# Shaping a nanobody against ribosomal protein uL18

The starting design is a 123-residue nanobody that sits across the strands of bacterial large ribosomal subunit protein uL18 and reaches a neighbouring helix. All structures and outcomes here are computed predictions, and none has been measured.

Target sequence: MRRHKRVRAKVAGTKARPRISVFKSNRNLLVQFIDDQTGKTILSIKGSVSKSNKAKGTKTEKASSIAKALSEKAKEMGIKEAVLDRGGSKYHGRIKALVEGLRAGGLKI

Starting nanobody: EVQLVESGGGLVQPGRSLTLSCAASGFTFGDNLFGWYRQAPGKQRELVAAIFDDETKYADSVKGRFTISRDNAKNSIYLQMNSLRPEDTALYYCAIRILLEGGVTPAGEGMYWGQGTQVTVSS

In silico complex, binder last:
Amino acid sequence: MRRHKRVRAKVAGTKARPRISVFKSNRNLLVQFIDDQTGKTILSIKGSVSKSNKAKGTKTEKASSIAKALSEKAKEMGIKEAVLDRGGSKYHGRIKALVEGLRAGGLKI
Amino acid sequence: EVQLVESGGGLVQPGRSLTLSCAASGFTFGDNLFGWYRQAPGKQRELVAAIFDDETKYADSVKGRFTISRDNAKNSIYLQMNSLRPEDTALYYCAIRILLEGGVTPAGEGMYWGQGTQVTVSS
Repeated sequence: MRRHKRVRAKVAGTKARPRISVFKSNRNLLVQFIDDQTGKTILSIKGSVSKSNKAKGTKTEKASSIAKALSEKAKEMGIKEAVLDRGGSKYHGRIKALVEGLRAGGLKI
Repeated sequence: EVQLVESGGGLVQPGRSLTLSCAASGFTFGDNLFGWYRQAPGKQRELVAAIFDDETKYADSVKGRFTISRDNAKNSIYLQMNSLRPEDTALYYCAIRILLEGGVTPAGEGMYWGQGTQVTVSS
């Protein structure tokens, strides 16, 4: 039996349906739309999420703001779909806020 | 002007280690996305490792063998390459994407590359 630890299928993006990759740190959220066929990042956005910043919004509110900006640009570029790469993260908090914001902006995820 | 200068490449035997360095200048080092890419002859350039703040990501082919790190005081990015294999033979590039706070950066914008350093793994 070859199954002792199966390599999971990776989430893969295309230009038409990019992979959403997220770098989540204490200070920042970096979101990228990636075309895995070419290895190129199509779009990216960075936002500060630290509670010690001048802005008093929660980390989830910051993630929603990032989602709004990203969905507006994706619409301009004709991107209608994306696939989430949670990278082991739970669908919760900042990731949930990001995805819900992108859906509200018109992306099928 | 953004400048990236790679060093540390060379010819090594399989199983050995190399450390690549990337000296960066012409921008504030802070909250930018740094990466190491490689391009083998006849292949497309591929991401090897990326670092943003305290988070790293790696290509599956190098996980557990390669480590990306940064030293903000020296304006430098490093790639520690352990257990090198012949398939790691490539021209290695340091790259940065300069990111605006809250601004969307389209493909090809804010991306800067070094000239590359050759790594050759052969008996």

Numbering runs sequentially along each chain, without an antibody numbering scheme. The binder's CDR1 and CDR2 loops gather around target Phe23, touching it with Leu33, Ala50, Phe52, Glu55 and Lys57. Nearby, binder Asp31 and Asp53 make polar contacts with target Arg27 and Asn28. CDR3 lies alongside a target strand, pairing its backbone with Ile42, Ser44 and Lys46, while binder Val104 packs between that strand and the helix.

Each trial edits the best design so far, called the incumbent, and is compared with it.

## CDR3 along the strand, and the rim of CDR2

Trial 1 makes the edits T105L and P106I, and computed binding goes up sharply. Binder Leu105 keeps the backbone hydrogen bond that threonine makes with target Ser44. Where Pro106 only grazes the target, Ile106 rests against target Leu43 and Lys73, and binder Glu101 also gains salt bridges to target Lys46 and Lys62. Added nonpolar contact is a plausible contributor, though neither edit is tested alone. Both enter the incumbent.

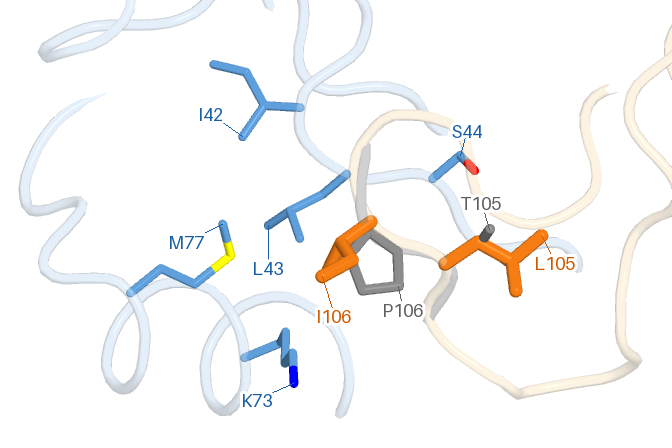
T105L and P106I beside target Ile42, Leu43, Ser44, Lys73 and Met77, with old side chains in gray, new ones in orange and target residues in blue. Here and below, any dashes link polar atoms that lie close in one sampled model; the text counts only contacts that most of the models share.

Trial 2, L105V, is predicted to diminish binding. Valine and leucine make the same backbone hydrogen bond to target Ser44, so the contacts do not explain the difference. The incumbent keeps Leu105.

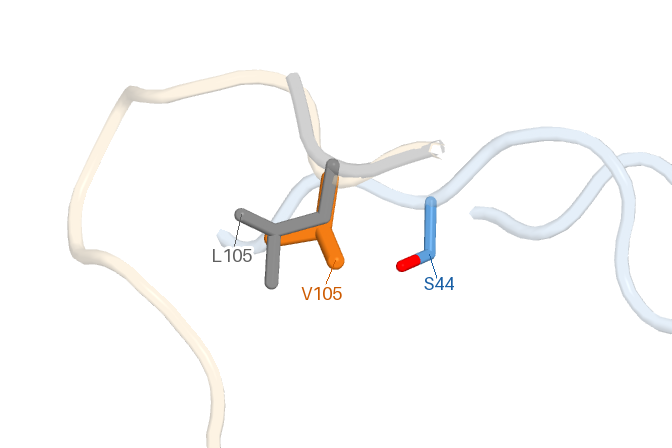
L105V beside target Ser44.

Trial 3 combines E55D, G103E and A107E, which together are predicted to boost binding. The shorter Asp55 still touches target Phe23 and exchanges packing against target Lys24 for a hydrogen bond to its backbone. Glu107 retains the backbone bond to target Ile42 and adds a salt bridge to target Lys40, while position 103 stays at the fringe of the interface. Binder Ile106 loses its packing, so the new polar contacts may be making up for that loss. All three edits are carried forward.

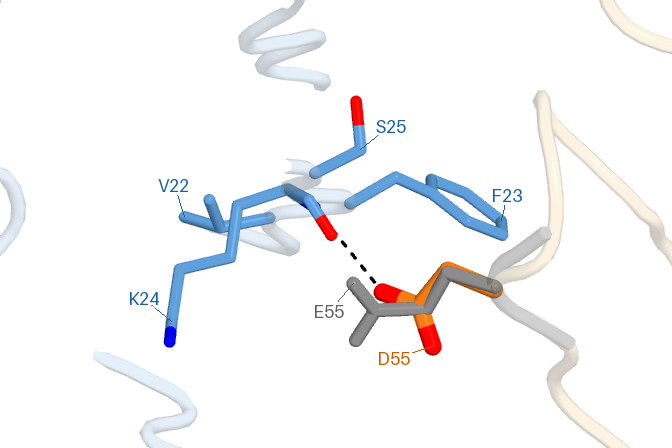
E55D with target Val22, Phe23, Lys24 and Ser25.

Trial 4 tries E107D, and computed binding is essentially unchanged. Aspartate keeps the backbone bond to target Ile42 but loses the packing and salt bridge with target Lys40. This suggests that the bridge is worth little, as is common for charge pairs exposed to water. Glu107 stays in the incumbent.

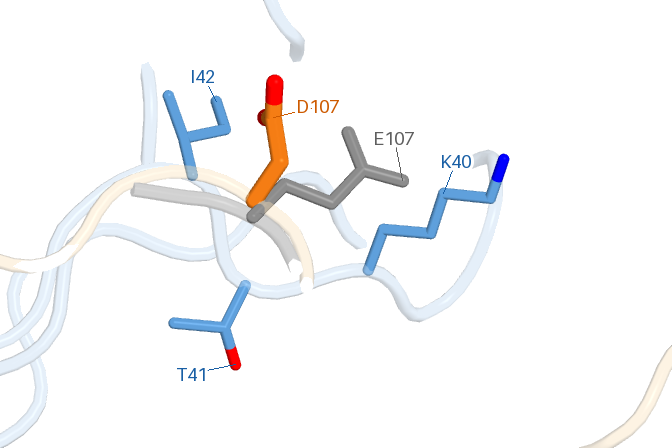
E107D beside target Lys40, Thr41 and Ile42.

## The face around target Phe23 and the adjoining strand

With L33H in trial 5, computed binding goes down. Histidine touches target Phe23 and Leu30 as leucine does, and even adds a hydrogen bond to target Gln32. A likely reason for the decline is that a polar ring must shed water to sit on this hydrophobic patch, at a cost the new bond does not repay. The edit is dropped.

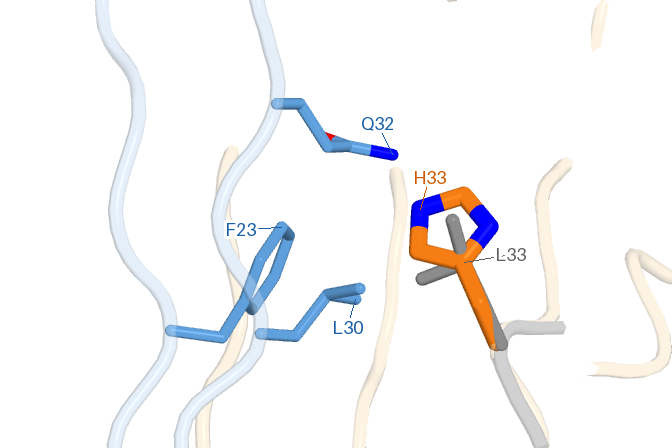
L33H with target Phe23, Leu30 and Gln32.

Trial 6 brings F52Y, L105I and E107R, a set predicted to diminish binding greatly. Tyr52 keeps the phenylalanine's contacts and hydrogen-bonds to target Asn28, but neighbouring binder Asp53 loses its bonds to target Ser25 and Asn28. Ile105 and Arg107 preserve the backbone pairing, although arginine gives up the salt bridge to target Lys40. The new hydroxyl may disturb the polar network, but the loss cannot be assigned to one edit. None is kept.

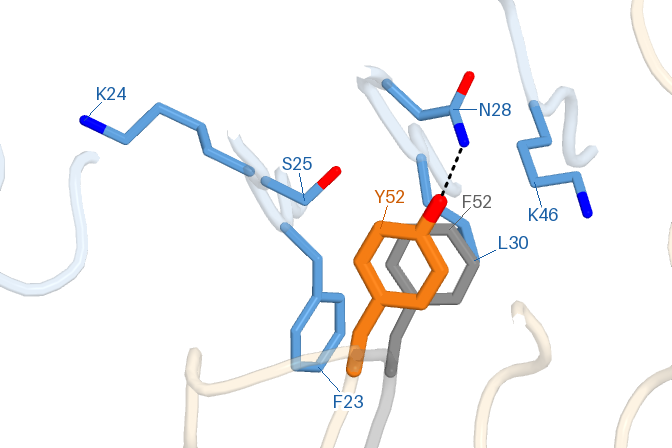
F52Y among target Phe23, Lys24, Ser25, Asn28, Leu30 and Lys46.

Trial 7 pairs D53Q with G102W, and computed binding falls. Gln53 still hydrogen-bonds to target Ser25 and Asn28. Trp102 keeps the backbone bond to target Lys46 and spreads onto target Gly47, Lys62, Ser65 and Ile66. The contacts offer no clear cause, and they show that touching more of the target need not improve a design. The incumbent stands.

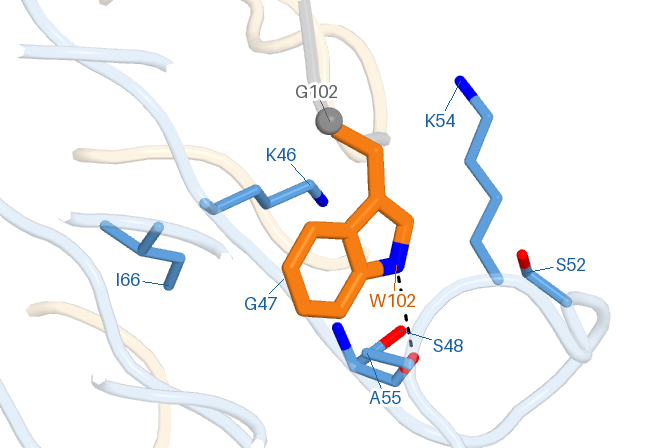
G102W near target Lys46, Gly47, Ser48 and Ile66.

In trial 8, K57Y sends computed binding steeply down. Binder Lys57 both lies against target Phe23 and donates a hydrogen bond to the backbone of target Val22. Tyrosine preserves only the packing. Since this edit comes alone, it points to that bond, and perhaps the charged amine that makes it, as important. Lys57 is retained.

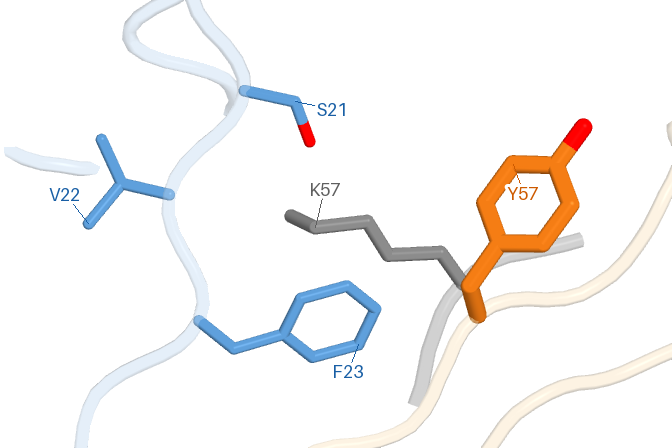
K57Y beside target Ser21, Val22 and Phe23.

Trial 9, A50G, is predicted to diminish binding. The methyl group of binder Ala50 sits against target Phe23, which glycine hardly reaches. Removing it probably leaves a small gap and may also loosen the backbone. Alanine remains.

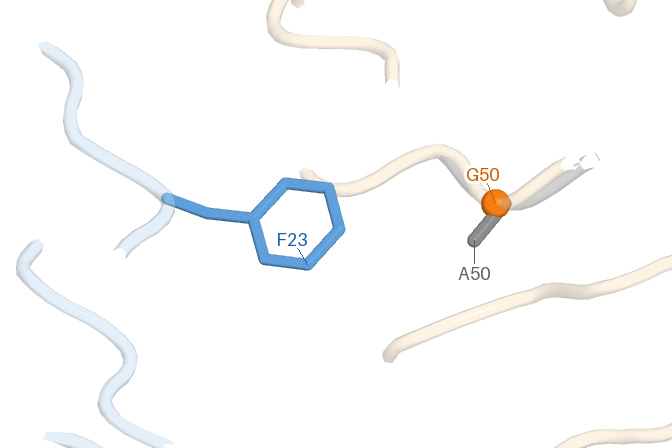
A50G next to target Phe23.

## Where CDR3 meets target Ile42

Trial 10 introduces E107P, and computed binding drops sharply. Proline touches target Ile42 but loses the backbone hydrogen bond to it, along with the contacts to target Lys40. Aspartate gives up those Lys40 contacts in trial 4 without evident cost, so the backbone bond is the likelier cause. Proline has no amide hydrogen to donate and fits poorly into a paired strand. The edit is discarded.

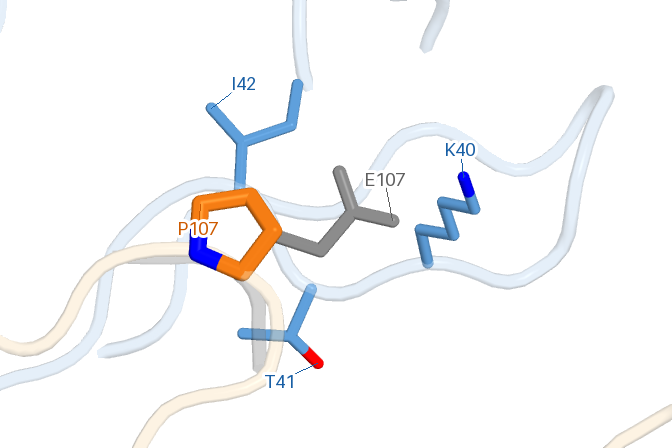
E107P with target Lys40, Thr41 and Ile42.

Trial 11 joins R97Q to E107P, and the pair is predicted to diminish binding heavily. Gln97 forms a hydrogen bond to target Ser44, which arginine only brushes. However, Pro107 again lacks the backbone bond to target Ile42, and binder Leu33 loses contact with target Leu30. Whatever glutamine offers, it does not appear to offset the proline, and the incumbent is unchanged.

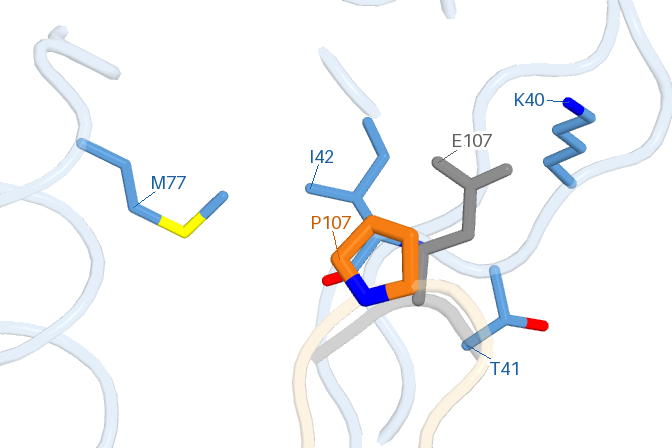
E107P near target Lys40, Thr41, Ile42 and Met77.

## The loops around target Asn28 and Lys46

Trial 12 applies F52I and D53H, and computed binding goes far down. In the incumbent, Phe52 spans target Phe23, Asn28, Leu30 and Lys46, while Asp53 hydrogen-bonds to target Ser25 and Asn28. The edited nanobody cannot be placed reliably on the target, so its new contacts are unknown. Replacing a broad ring and its polar neighbour together may remove an anchor. Both edits are set aside.

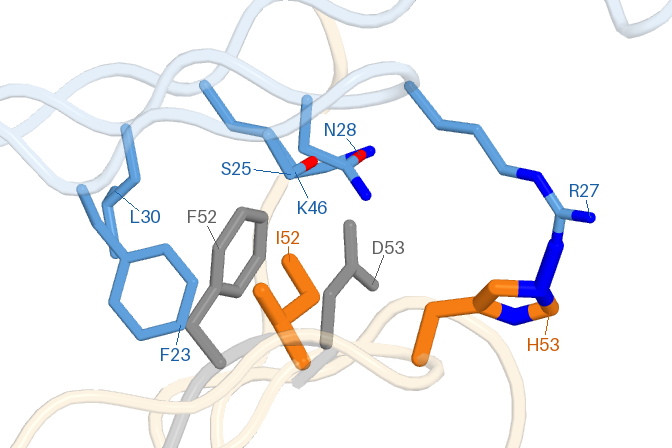
F52I and D53H with target Phe23, Ser25, Arg27, Asn28, Leu30 and Lys46.

Trial 13 makes D31L, D55Y and G102R, with a large fall in predicted binding. Leu31 cannot reproduce aspartate's salt bridge to target Arg27 or its hydrogen bond to target Asn28, and Tyr55 loses the bond to the backbone of target Lys24. Arg102 adds hydrogen bonds to target Ser48, Lys62 and Ser65. The lost aspartate contacts may outweigh these gains, or position 102 may need glycine's flexibility. The incumbent holds.

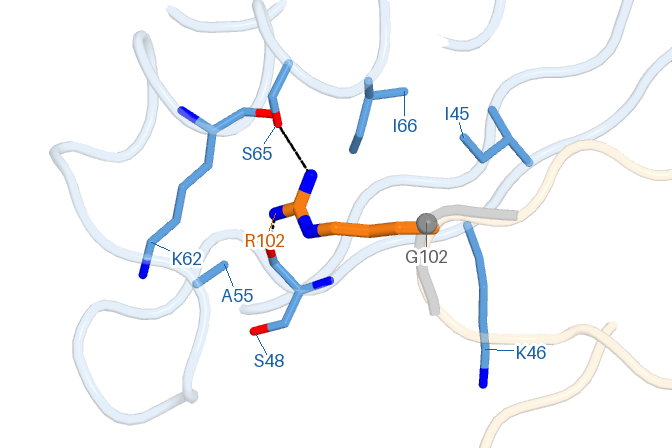
G102R near target Lys46, Ser48, Lys62, Ser65 and Ile66.

In trial 14, D53N and E101Y are predicted to diminish binding. Asn53 still touches target Ser25 but no longer hydrogen-bonds to it or to target Asn28. Tyr101 gains a bond to that asparagine and broader packing, while giving up glutamate's bonds to target Ser48. Binder Val104 also loses some hydrophobic contact. The exchange seems unfavourable overall, and neither edit is adopted.

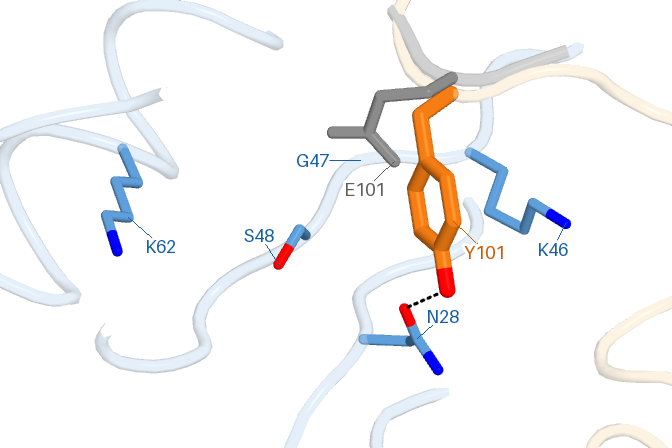
E101Y among target Asn28, Lys46, Gly47, Ser48 and Lys62.

Trial 15 combines E101Y, V104Y and E107R, and computed binding plunges. Tyr101 again forfeits the hydrogen bonds to target Ser48. Tyr104 puts a large ring where valine fits among target Leu43, Ile45 and Leu70. Arg107 loses the salt bridge to target Lys40 and brings its positive charge close to target Lys15. Crowding and repulsion are both plausible, but this trial cannot separate them. All three edits are dropped.

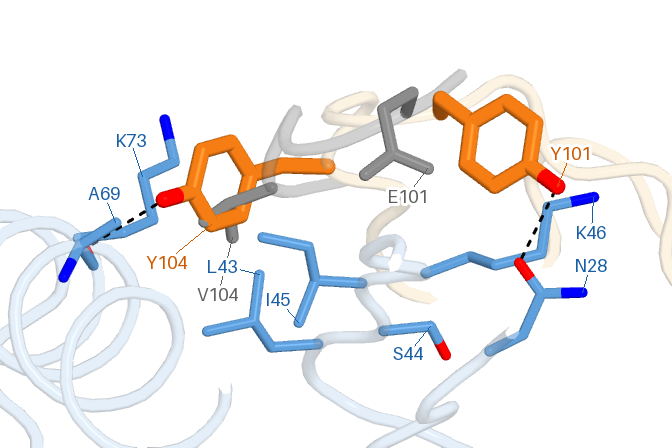
V104Y and E101Y with target Asn28, Leu43, Ile45, Lys46, Ala69 and Lys73.

## The CDR3 backbone and the patch at target Leu30

Trial 16, L100P, is predicted to boost binding. Both leucine and proline merely skim target Lys46, so direct contacts do not account for the gain. Proline restricts backbone motion and may hold the loop nearer its bound shape. Unlike position 107, this position has no backbone bond with the target to lose. Pro100 joins the incumbent.

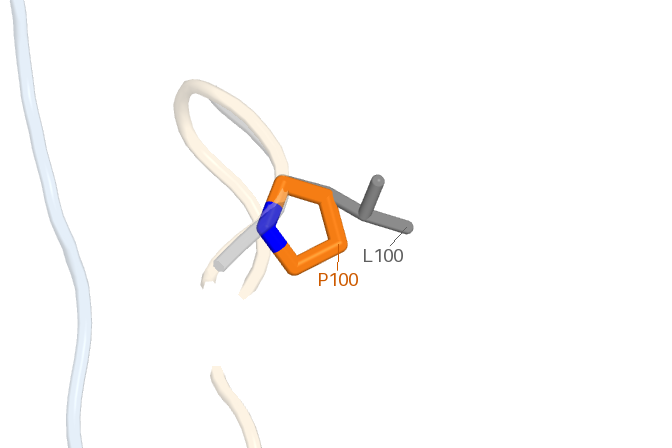
L100P in the binder, with no target residue near enough to be drawn.

Trial 17 introduces L33F, R97Q and G108P, and computed binding goes up. Phe33 keeps leucine's contacts with target Phe23 and Leu30 and extends to target Gln32, offering a ring without histidine's polarity. Gln97 again hydrogen-bonds to target Ser44, and Pro108, which makes no lasting contact, may stiffen the loop. Binder Ile106 regains its packing against target Leu43 and Lys73, while binder Glu107 loses its salt bridge. The credit belongs to the set, which is carried forward whole.

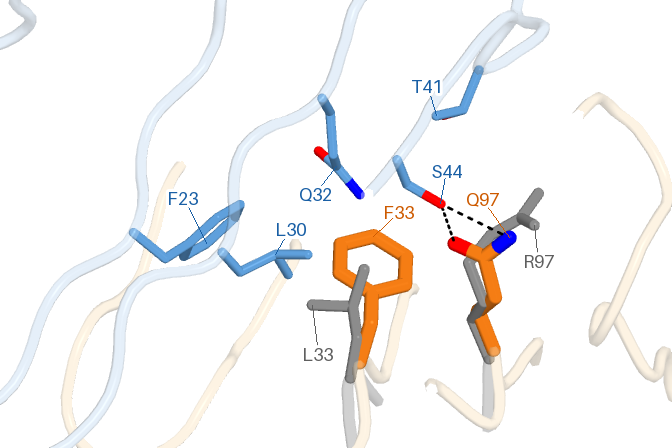
L33F and R97Q with target Phe23, Leu30, Gln32, Thr41 and Ser44.

Trial 18 pairs F33E with F52M and is predicted to diminish binding severely. Glu33 places a charge against hydrophobic target Phe23 and Leu30 and no longer reaches target Gln32. Met52 lacks the ring's contact with target Lys46, and binder Asp31 loses its hydrogen bond to target Asn28. Burying a carboxylate while removing aromatic surface is a likely cause. The incumbent keeps both phenylalanines.

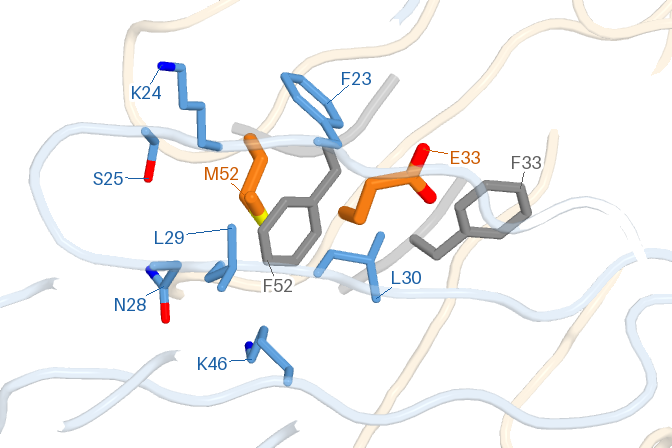
F33E and F52M among target Phe23, Lys24, Ser25, Asn28, Leu30 and Lys46.

## The whole interface

The best design overall is the incumbent from trial 17, with predicted binding far above that of the start. It carries L33F, E55D, R97Q, L100P, G103E, T105L, P106I, A107E and G108P, and its interface is modelled with confidence.

Final nanobody: EVQLVESGGGLVQPGRSLTLSCAASGFTFGDNFFGWYRQAPGKQRELVAAIFDDDTKYADSVKGRFTISRDNAKNSIYLQMNSLRPEDTALYYCAIQILPEGEVLIEPEGMYWGQGTQVTVSS

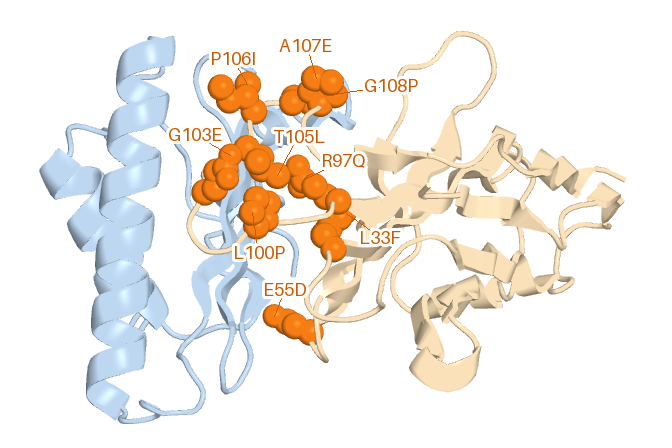
The final complex, with the target in pale blue, the binder in pale orange and side chains that differ from the start as orange spheres.

The predictions favour a nonpolar cover over target Phe23 and Leu30, supplied here by binder Phe33, Ala50 and Phe52. Around it they favour well-placed hydrogen bonds, most clearly from binder Lys57 to the target backbone. The acidic side chains at binder positions 31, 53, 55 and 101 also make such bonds, although the evidence for them comes from combined edits.

Along CDR3, the predictions favour intact backbone pairing from binder positions 102, 105 and 107 to target Lys46, Ser44 and Ile42, with aliphatic Val104 and Ile106 facing the target helix. Leucine is preferred to valine at 105, while glutamate and aspartate serve about equally at 107. Proline suits position 100 and is accommodated at 108, both outside the pairing.

The clearest things to avoid in the binder are proline at 107, tyrosine at 57, histidine at 33 and glycine at 50. Combinations that replace Phe52 or Asp53, or put bulky residues at 101, 102 or 104, also lower computed binding, even when they add contacts.